Antibody substitutions against a Nitrospirota nucleotidyl transferase domain

The binder, an antibody Fv, covers a target surface where helices and loops present hydrophobic and aromatic side chains, bordered by acidic patches. The target is a polymerase nucleotidyl transferase domain-containing protein from Nitrospirota.

Target sequence: MEVKKTIDIQKLIKICRRHKINFLAIFGSYARGDYSEKSDLDLLIRFSEEVDDEITLLDFVGIEQELSEELQVKVDLLTEDSISPYIKKYIMDDLKVIYNEG

Starting design: VH: EVKLVESGGGLVKPGGSLKLSCAASGFTSKLGLWSWVRQTPEKRLEWVVSIIDESNIYYLDSVKGRFTVSRDNARNILYLQMTSLRSEDTAMYFCAREQQGYSKDSYAALVWGAGTSVTVSS VL: DVLMTQTPLSLPVSLGDQASISCRSSQTLLYDDGNSYLDWFLQKPGQSPKLLIYKASNRASGVPDRFSGSGSGTDFTLKISRVEAEDLGVYYCFQNLELPRTFGGGTKLEIK

A model of the two together, with the target as the first chain:
Amino acid sequence: MEVKKTIDIQKLIKICRRHKINFLAIFGSYARGDYSEKSDLDLLIRFSEEVDDEITLLDFVGIEQELSEELQVKVDLLTEDSISPYIKKYIMDDLKVIYNEG
Amino acid sequence: EVKLVESGGGLVKPGGSLKLSCAASGFTSKLGLWSWVRQTPEKRLEWVVSIIDESNIYYLDSVKGRFTVSRDNARNILYLQMTSLRSEDTAMYFCAREQQGYSKDSYAALVWGAGTSVTVSS
Amino acid sequence: DVLMTQTPLSLPVSLGDQASISCRSSQTLLYDDGNSYLDWFLQKPGQSPKLLIYKASNRASGVPDRFSGSGSGTDFTLKISRVEAEDLGVYYCFQNLELPRTFGGGTKLEIK
């Protein structure tokens, strides 16, 4: 019996809340359950309105790196408001919402 | 800091083959349309092919069956295998990829390489 | 496919003039988020296209405020309030809503 590495969801939530992320969802292979050790953890997020105007590229990359290090998986981080309509449609096929507070 | 570098263009005779490569660096996400766009001698821009993954590939009708796109995510390289080349395939071939935004005020920007020239001539 | 029609095809100007370029799409580019997914690019000789305007009216980073975009749905306009030599080249409109993504035929901005 093989045990797949699972994501520490509570740690994921804690880090995201500290950065004022009020919407968090998983998509891609982790949402479908067909991931491997090499698979990225694909996350879709939204920052709270109070923070969104202040986020810089450096902040964003820093959050992605923190998540990757703490969860020991490569994180691919996307914001809901900044993706193209076609990519948004592509993501929605397998989206699993973790929390939505706004 | 984001960069696309194309290579593999050249002069070939009709019916010949070429393989183009596009090396990417500095992109924050693997997700986004990654494309080959060509500019004809008449300066018309044509969207030749776009790929998200192996199941989401969209070819220009005139190249279907002759061109094959693939991507190597580990090496961050996009390929275009061209076969049965015709004179109308003569163009500057650009690699283009969406750089995803990171906030409400940013935008998924299309980043272009400098292009690689393909000439199909007898 | 969404057909993009640009006018004029050639736009001769004197430096300091205002320039105006029109783009019309064969179907609406307005998405349910309230944005029209119409971009403008400038291609200078020997260069790849560079983004000027996204979502109809938003200037890309580093683009001077003499460039402005307007319009919604199917009819769009790019204006340059005072043309400078660095603005010369070919302007393309581009729809970023439907696949295949499509370009207008281009407008060459050149000195008369």

Every structure here, and every gain, loss or tie, is computed rather than measured. Binder residues are marked VH or VL and numbered sequentially along each chain, not by an antibody scheme; unmarked residues are the target's. Each step is compared with the template, the best design so far, which changes only where stated.

1. How does VH Leu33→Ile/Tyr58→Phe/Tyr107→Gly change binding? VH Leu33 rests on Tyr86, VH Tyr58 has no lasting contact, and VH Tyr107 grazes Ser82. Result: It erodes predicted binding. VH Ile33 adds Ile87 and VH Phe58 reaches Tyr90, but VH Leu31 leaves Tyr90 and Ile91, and VH Lys30 loses its salt bridge to Asp76. These losses may outweigh the new packing.

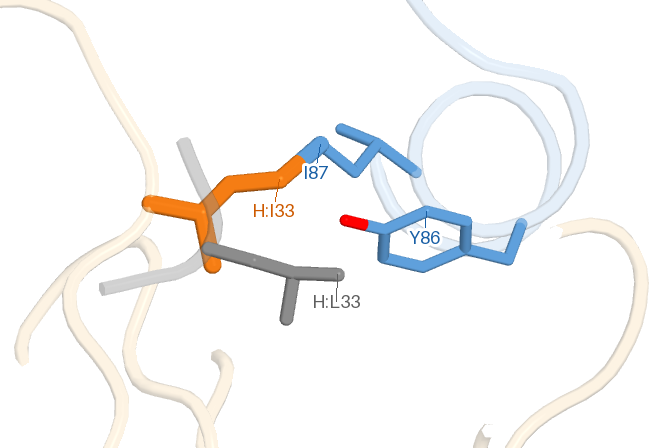
VH Leu33→Ile beside Tyr86 and Ile87, with the old side chain gray, the new one orange and target residues blue. The close-ups each come from a single predicted structure, whose polar contacts are dashed; the description keeps to bonds found in a majority of the models.

2. Is VH Lys30→Arg/Tyr102→Glu a gain-of-affinity change? VH Lys30 pairs with Asp42 and Asp76, while VH Tyr102 lies against Ile55, Thr56, Leu57 and Phe60. Result: No, predicted affinity falls. The binder shifts, and both new residues only skim the target. A carboxylate probably suits the largely hydrophobic Leu57 patch poorly.

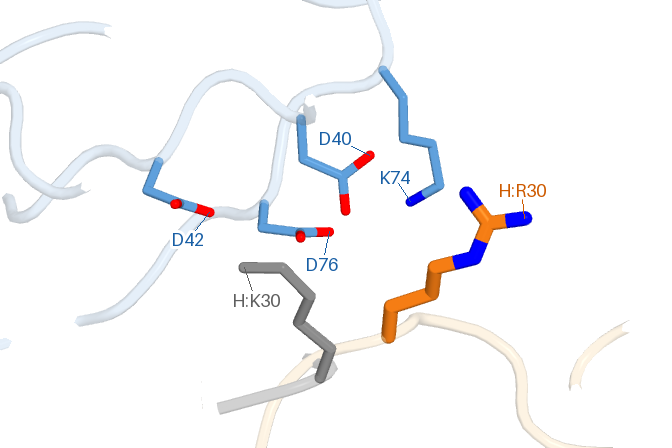
VH Lys30→Arg near Asp40, Asp42, Lys74 and Asp76.

3. How does VH Tyr102→Trp/VL Leu99→His alter the interaction? VH Tyr102 covers the Leu57 patch, and VL Leu99 touches Tyr86. Result: The modelled interaction is essentially unaltered. Both replacements keep that packing, and VH Trp102 hydrogen-bonds to the Ile55 backbone. Another large aromatic seems acceptable here.

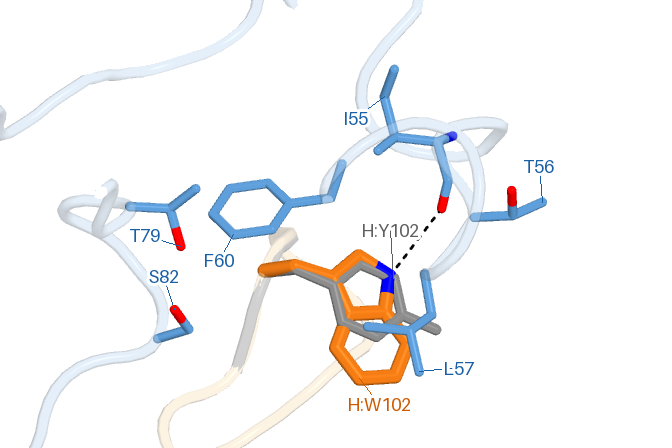
VH Tyr102→Trp with Ile55, Thr56, Leu57 and Phe60.

4. Is complex formation favoured by VH Lys30→Gln/Tyr102→Val/VL Leu99→Tyr? The original residues meet Asp42 and Asp76, the Leu57 patch, and Tyr86, respectively. Result: It is predicted to be disfavoured. No reliable binding arrangement emerges, so contacts cannot explain the decline, though losing a charge and a ring together could contribute.

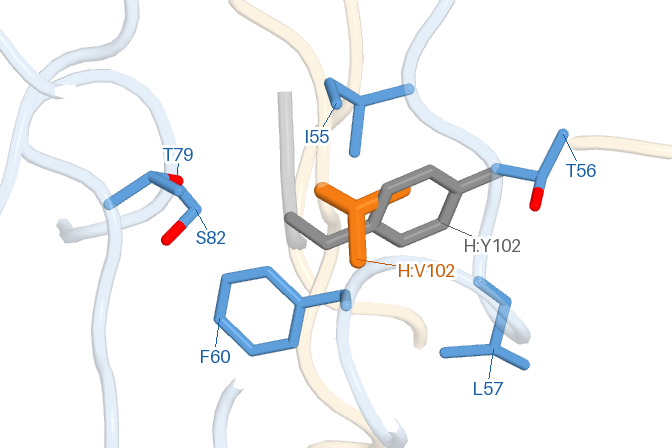
VH Tyr102→Val with Ile55, Leu57 and Phe60.

5. What does VH Ile52→Glu/Lys104→Arg/VL Asn96→Asp do to binding? VH Ile52 contacts Ile87 and Tyr90, VH Lys104 holds Asp52, and VL Asn96 brushes Pro85. Result: Predicted binding stays about as it is. VH Arg104 forms a salt bridge with Asp52 and VH Glu52 lies on Tyr86 and Tyr90, while VH Leu31 loses Ile87 and Ile91. Polar gains may offset hydrophobic losses.

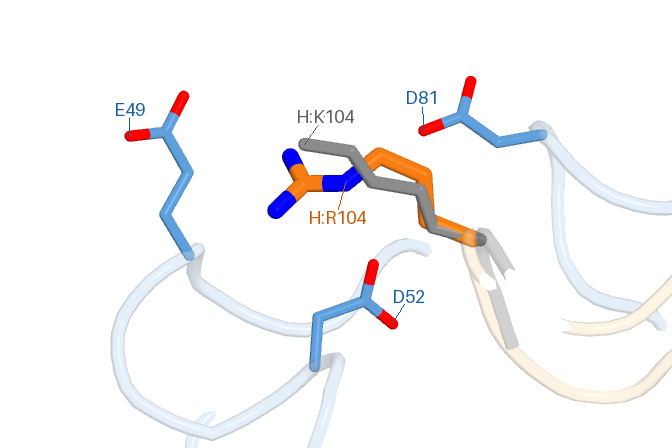
VH Lys104→Arg near Glu49, Asp52 and Asp81.

6. Does VH Lys104→Tyr/VL Tyr31→Val/Leu99→Tyr raise affinity? These positions touch Asp52, Pro85 and Tyr86, respectively. Result: No, computed affinity drops sharply, and the binder cannot be placed with confidence. Step 4 also contains VL Tyr99, which makes it suspect, but neither step isolates it.

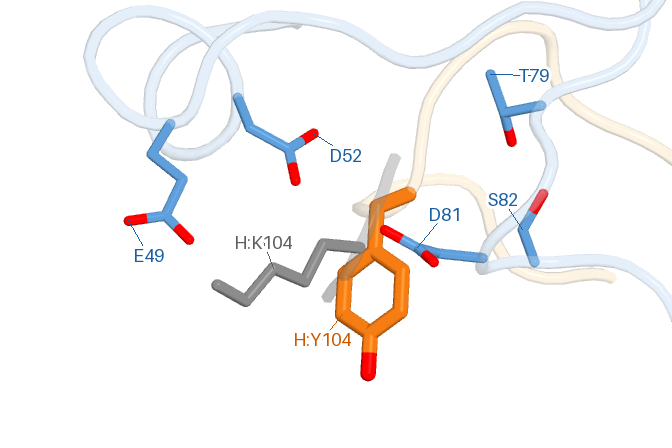
VH Lys104→Tyr, overlaid on the earlier design's pose, near Glu49, Asp52 and Asp81.

7. How does VH Ser29→Lys/VL Arg101→Tyr affect the interaction? VH Ser29 hydrogen-bonds to Asp76, and VL Arg101 lightly touches Ser84. Result: The predicted interaction is enhanced, and this becomes the template. VH Lys29 forms salt bridges with Glu64 and Asp76 and bonds to the Leu77 backbone, although VH Lys30 gives up its own salt bridges. VL Tyr101 stays peripheral. The lysine's reach and charge are a plausible, unproven cause.

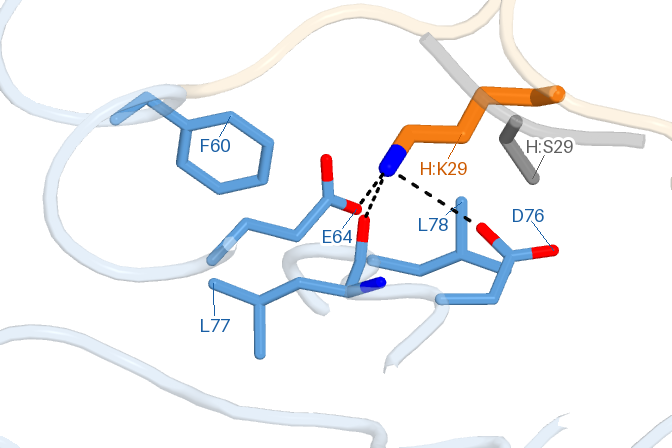
VH Ser29→Lys with Glu64, Asp76, Leu77 and Leu78.

8. Does VH Tyr102→Ser/Ala108→Leu favour or disfavour the complex? VH Tyr102 occupies the Leu57 patch, and VH Ala108 bonds to Ser82, backbone to backbone. Result: Disfavoured, in the model. VH Leu108 trades that bond for packing on Ser84, and VH Ser102 holds no stable contact, probably being too small to cover the patch.

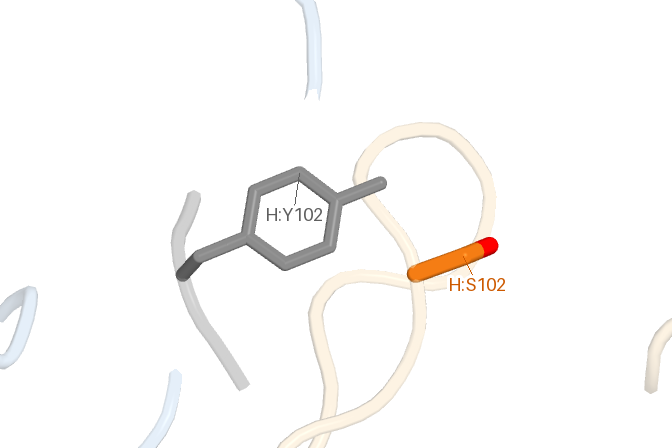
VH Tyr102→Ser, with the old binder overlaid on the new pose and no target residue near enough to draw.

9. How does binding respond to VH Lys29→Ser/Tyr102→Phe/Ser103→Thr? VH Lys29 pairs with Glu64 and Asp76, VH Tyr102 covers its patch, and VH Ser103 skims Asp52, Ile55, Thr79 and Ser82. Result: Predicted binding weakens. VH Phe102 and VH Thr103 preserve their predecessors' contacts, whereas VH Ser29 offers only a hydrogen bond to Asp76. The missing salt bridges are the likeliest explanation.

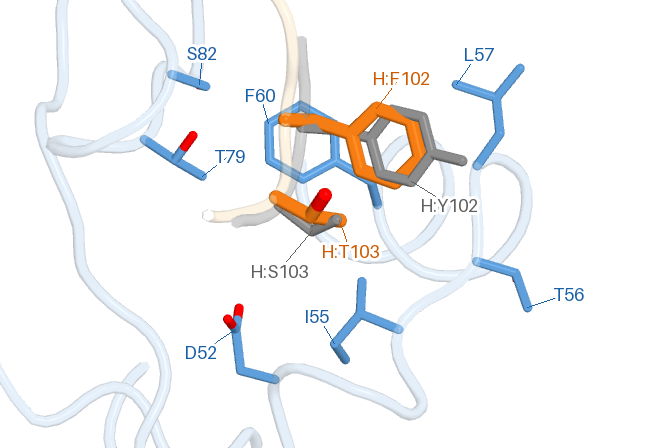
VH Tyr102→Phe/Ser103→Thr with Asp52, Ile55, Leu57 and Phe60.

10. Is affinity gained with VH Leu33→Ile/Tyr102→Gln? VH Leu33 sits on Tyr86, and VH Tyr102 spans Ile55 to Phe60. Result: No, it is predicted to decrease. VH Ile33 moves over to Ile87, and VH Gln102 retains only Leu57. A flexible amide seems a poor stand-in for a broad ring.

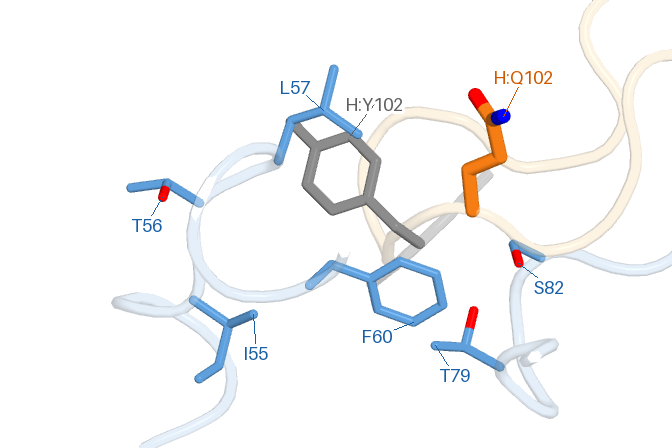
VH Tyr102→Gln with Ile55, Thr56, Leu57 and Phe60.

11. How is the interaction altered by VH Ile52→Leu/Asp105→Lys/Ala108→Ser? VH Ile52 contacts Tyr86, Ile87 and Tyr90, VH Asp105 sits near the target's like-charged Asp53, and VH Ala108 bonds to the Ser82 backbone. Result: It strengthens in the prediction, giving a new template. VH Leu52 keeps Ile87 and Tyr90, VH Lys105 just reaches Asp53, and VH Ser108 adds a side-chain hydrogen bond to the Ser82 backbone. Relieved repulsion and the added bond may both help.

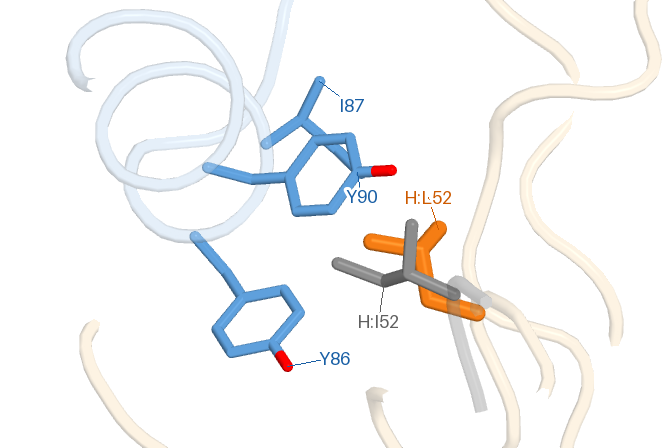
VH Ile52→Leu beside Tyr86, Ile87 and Tyr90.

12. Is complex formation helped or hindered by VH Leu31→Gly/Ser108→Gln? VH Leu31 nestles among Phe27, Ile87 and Tyr90, and VH Ser108 bonds to Ser82. Result: Strongly hindered, by computation. VH Gly31 leaves the hydrophobic cluster unfilled, VH Gln108 loses the Ser82 bonds, and VH Glu98 releases Ser84. Either substitution could be costly.

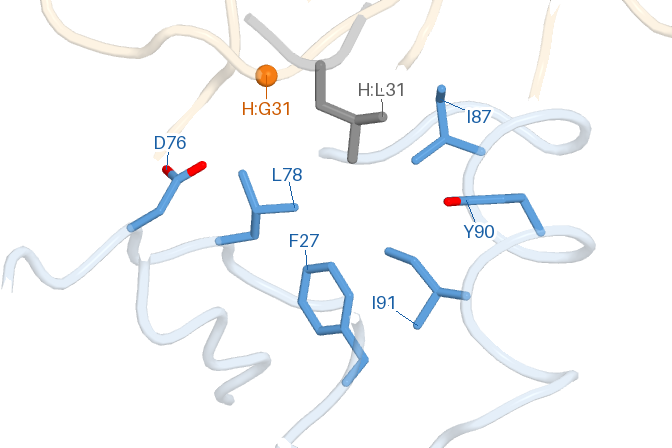
VH Leu31→Gly with Phe27, Ile87, Tyr90 and Ile91.

13. How does VH Leu31→Asn/Tyr102→Pro change binding? VH Leu31 fills the Phe27 cluster, while VH Tyr102 covers its patch and now also bonds to Thr79 and the Leu57 backbone. Result: It greatly erodes predicted binding. VH Asn31 hydrogen-bonds to Asp42 and Asp76 but abandons Ile87 and Tyr90, and VH Pro102 touches only Leu57. The new polar bonds apparently cannot replace the lost packing.

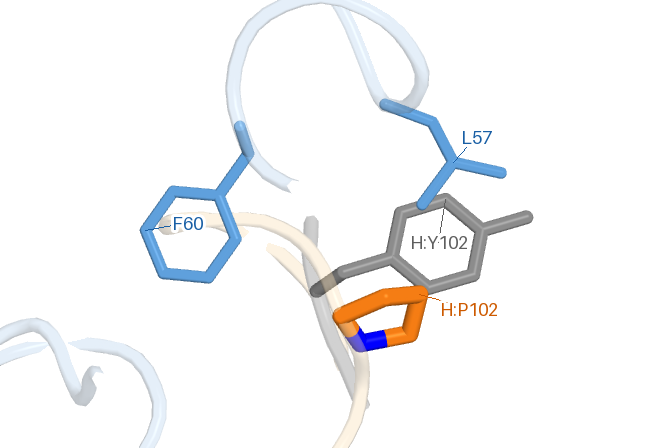
VH Tyr102→Pro near Leu57 and Phe60, with the old binder overlaid on the new pose.

14. Is VH Tyr107→Leu/VL Tyr31→Trp a gain-of-affinity change? VH Tyr107 leans on Ser82, and VL Tyr31 on Pro85 and Lys89. Result: Yes, predicted affinity improves, and the template takes both substitutions. Their partners are unchanged, while VH Leu31 regains Ile91. The larger ring may cover Pro85 better, but the contacts give no clear explanation.

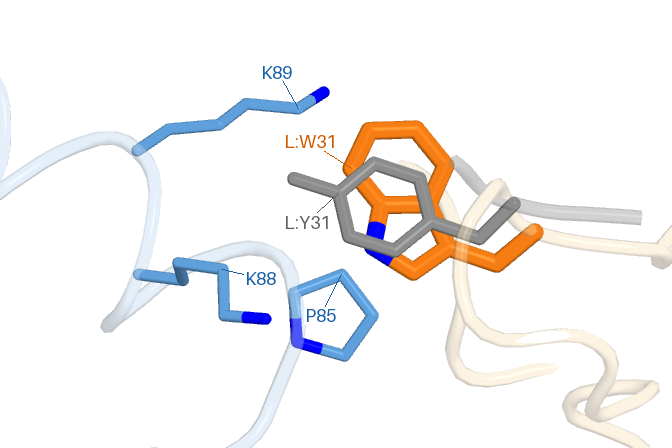
VL Tyr31→Trp beside Pro85, Lys88 and Lys89.

15. What happens to the interaction with VH Leu107→His/VL Trp31→Asp? VH Leu107 rests against Ser82, and VL Trp31 against Pro85 and Lys89. Result: The modelled interaction is diminished. Both replacements make only glancing contact, and VH Ser108 loses its side-chain bond. VL Asp31 forms no salt bridge with Lys89, suggesting that this site rewards packing more than charge.

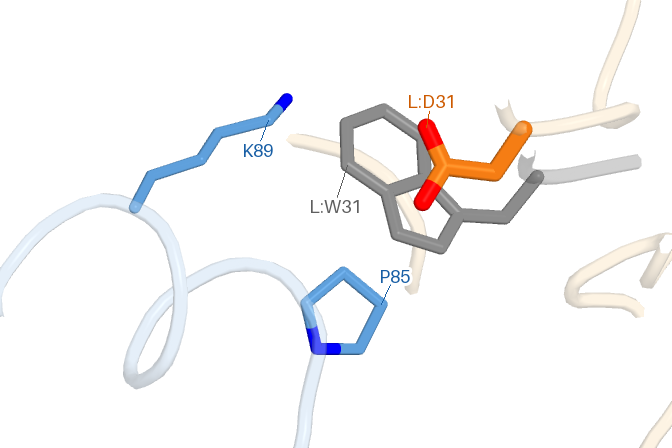
VL Trp31→Asp beside Pro85 and Lys89.

16. Is the complex favoured by VH Gln100→Tyr/Lys104→Asn? VH Gln100 lies on Leu78, while VH Lys104 pairs with Glu49 and contacts Asp52 and Asp81. Result: It is predicted to be heavily disfavoured. VH Tyr100 adds Ile83, but VH Asn104 keeps only Asp52, and VH Tyr102 loses its hydrogen bonds. A short neutral residue probably serves this acidic patch poorly.

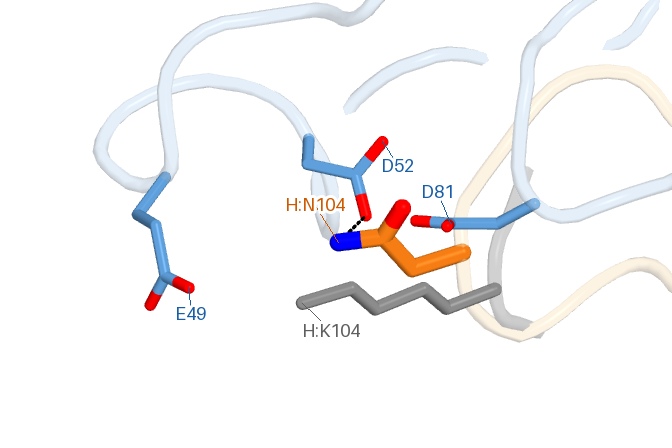
VH Lys104→Asn near Glu49, Asp52 and Asp81.

17. What effect does VH Lys29→Ser/Tyr102→Phe/VL Tyr101→Arg have on binding? VH Lys29 holds Glu64 and the Leu77 backbone, VH Tyr102 packs and hydrogen-bonds at its patch, and VL Tyr101 grazes Tyr86. Result: Predicted binding falls steeply. VH Ser29 bonds only to Asp76, and VH Phe102 keeps the packing but loses the Leu57 backbone bond. Undoing step 7 and removing the hydroxyl may both matter.

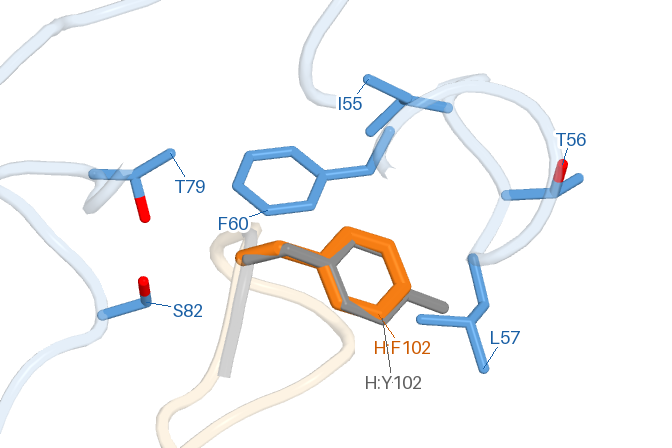
VH Tyr102→Phe with Ile55, Leu57, Phe60 and Thr79.

18. Does VH Glu98→Arg/Gln100→Lys bring a gain in affinity? VH Glu98 hydrogen-bonds to Ser84, and VH Gln100 touches Leu78. Result: No, computed affinity is much lower. VH Lys100 gains a salt bridge with Asp76, but VH Arg98 loses the Ser84 bond, and neighbours release Thr79 and Ser82. The added positive charges may unsettle CDR-H3.

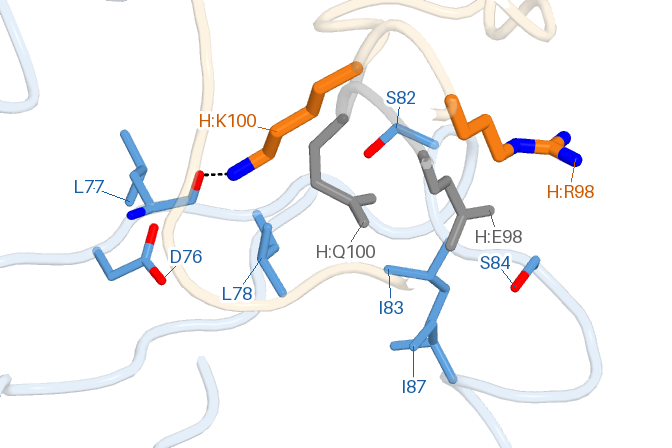
VH Glu98→Arg/Gln100→Lys with Asp76, Leu78, Ser82 and Ser84.

The best design comes from step 14 and carries VH Ser29→Lys/Ile52→Leu/Asp105→Lys/Tyr107→Leu/Ala108→Ser and VL Tyr31→Trp/Arg101→Tyr. It is predicted to bind far better than the starting design, with a confidently modelled interface.

Final design: VH: EVKLVESGGGLVKPGGSLKLSCAASGFTKKLGLWSWVRQTPEKRLEWVVSILDESNIYYLDSVKGRFTVSRDNARNILYLQMTSLRSEDTAMYFCAREQQGYSKKSLSALVWGAGTSVTVSS VL: DVLMTQTPLSLPVSLGDQASISCRSSQTLLWDDGNSYLDWFLQKPGQSPKLLIYKASNRASGVPDRFSGSGSGTDFTLKISRVEAEDLGVYYCFQNLELPYTFGGGTKLEIK

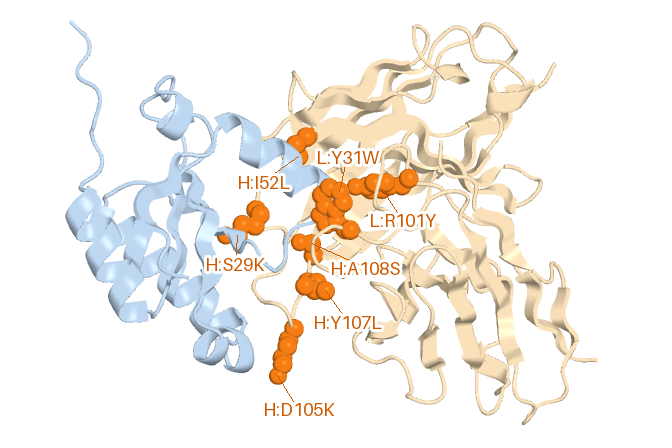
The final complex, with the target pale blue, the binder pale orange and side chains that differ from the start as orange spheres.

What does this target want from a binder? Substitutions come in groups, so individual preferences are inferences. The predictions favour a large aromatic at VH 102 over the Leu57 patch, leucines at VH 31 and VH 52 against Ile87 and Tyr90, and tryptophan at VL 31 on Pro85, alongside leucine at VH 107. At the acidic borders they favour positive side chains: VH Lys29 by Glu64, VH Lys104 by Glu49 and Asp52, and VH Lys105, which finally pairs with Asp53. Between these, VH Ser108 and VH Glu98 supply hydrogen bonds to Ser82 and Ser84.

The predictions argue against non-aromatic residues at VH 102, small or polar ones at VH 31 and VL 31, bulk at VH 108, a neutral VH 104 and, tentatively, tyrosine at VL 99. Positive charge appears useful only where it reaches an acid without disrupting neighbouring contacts.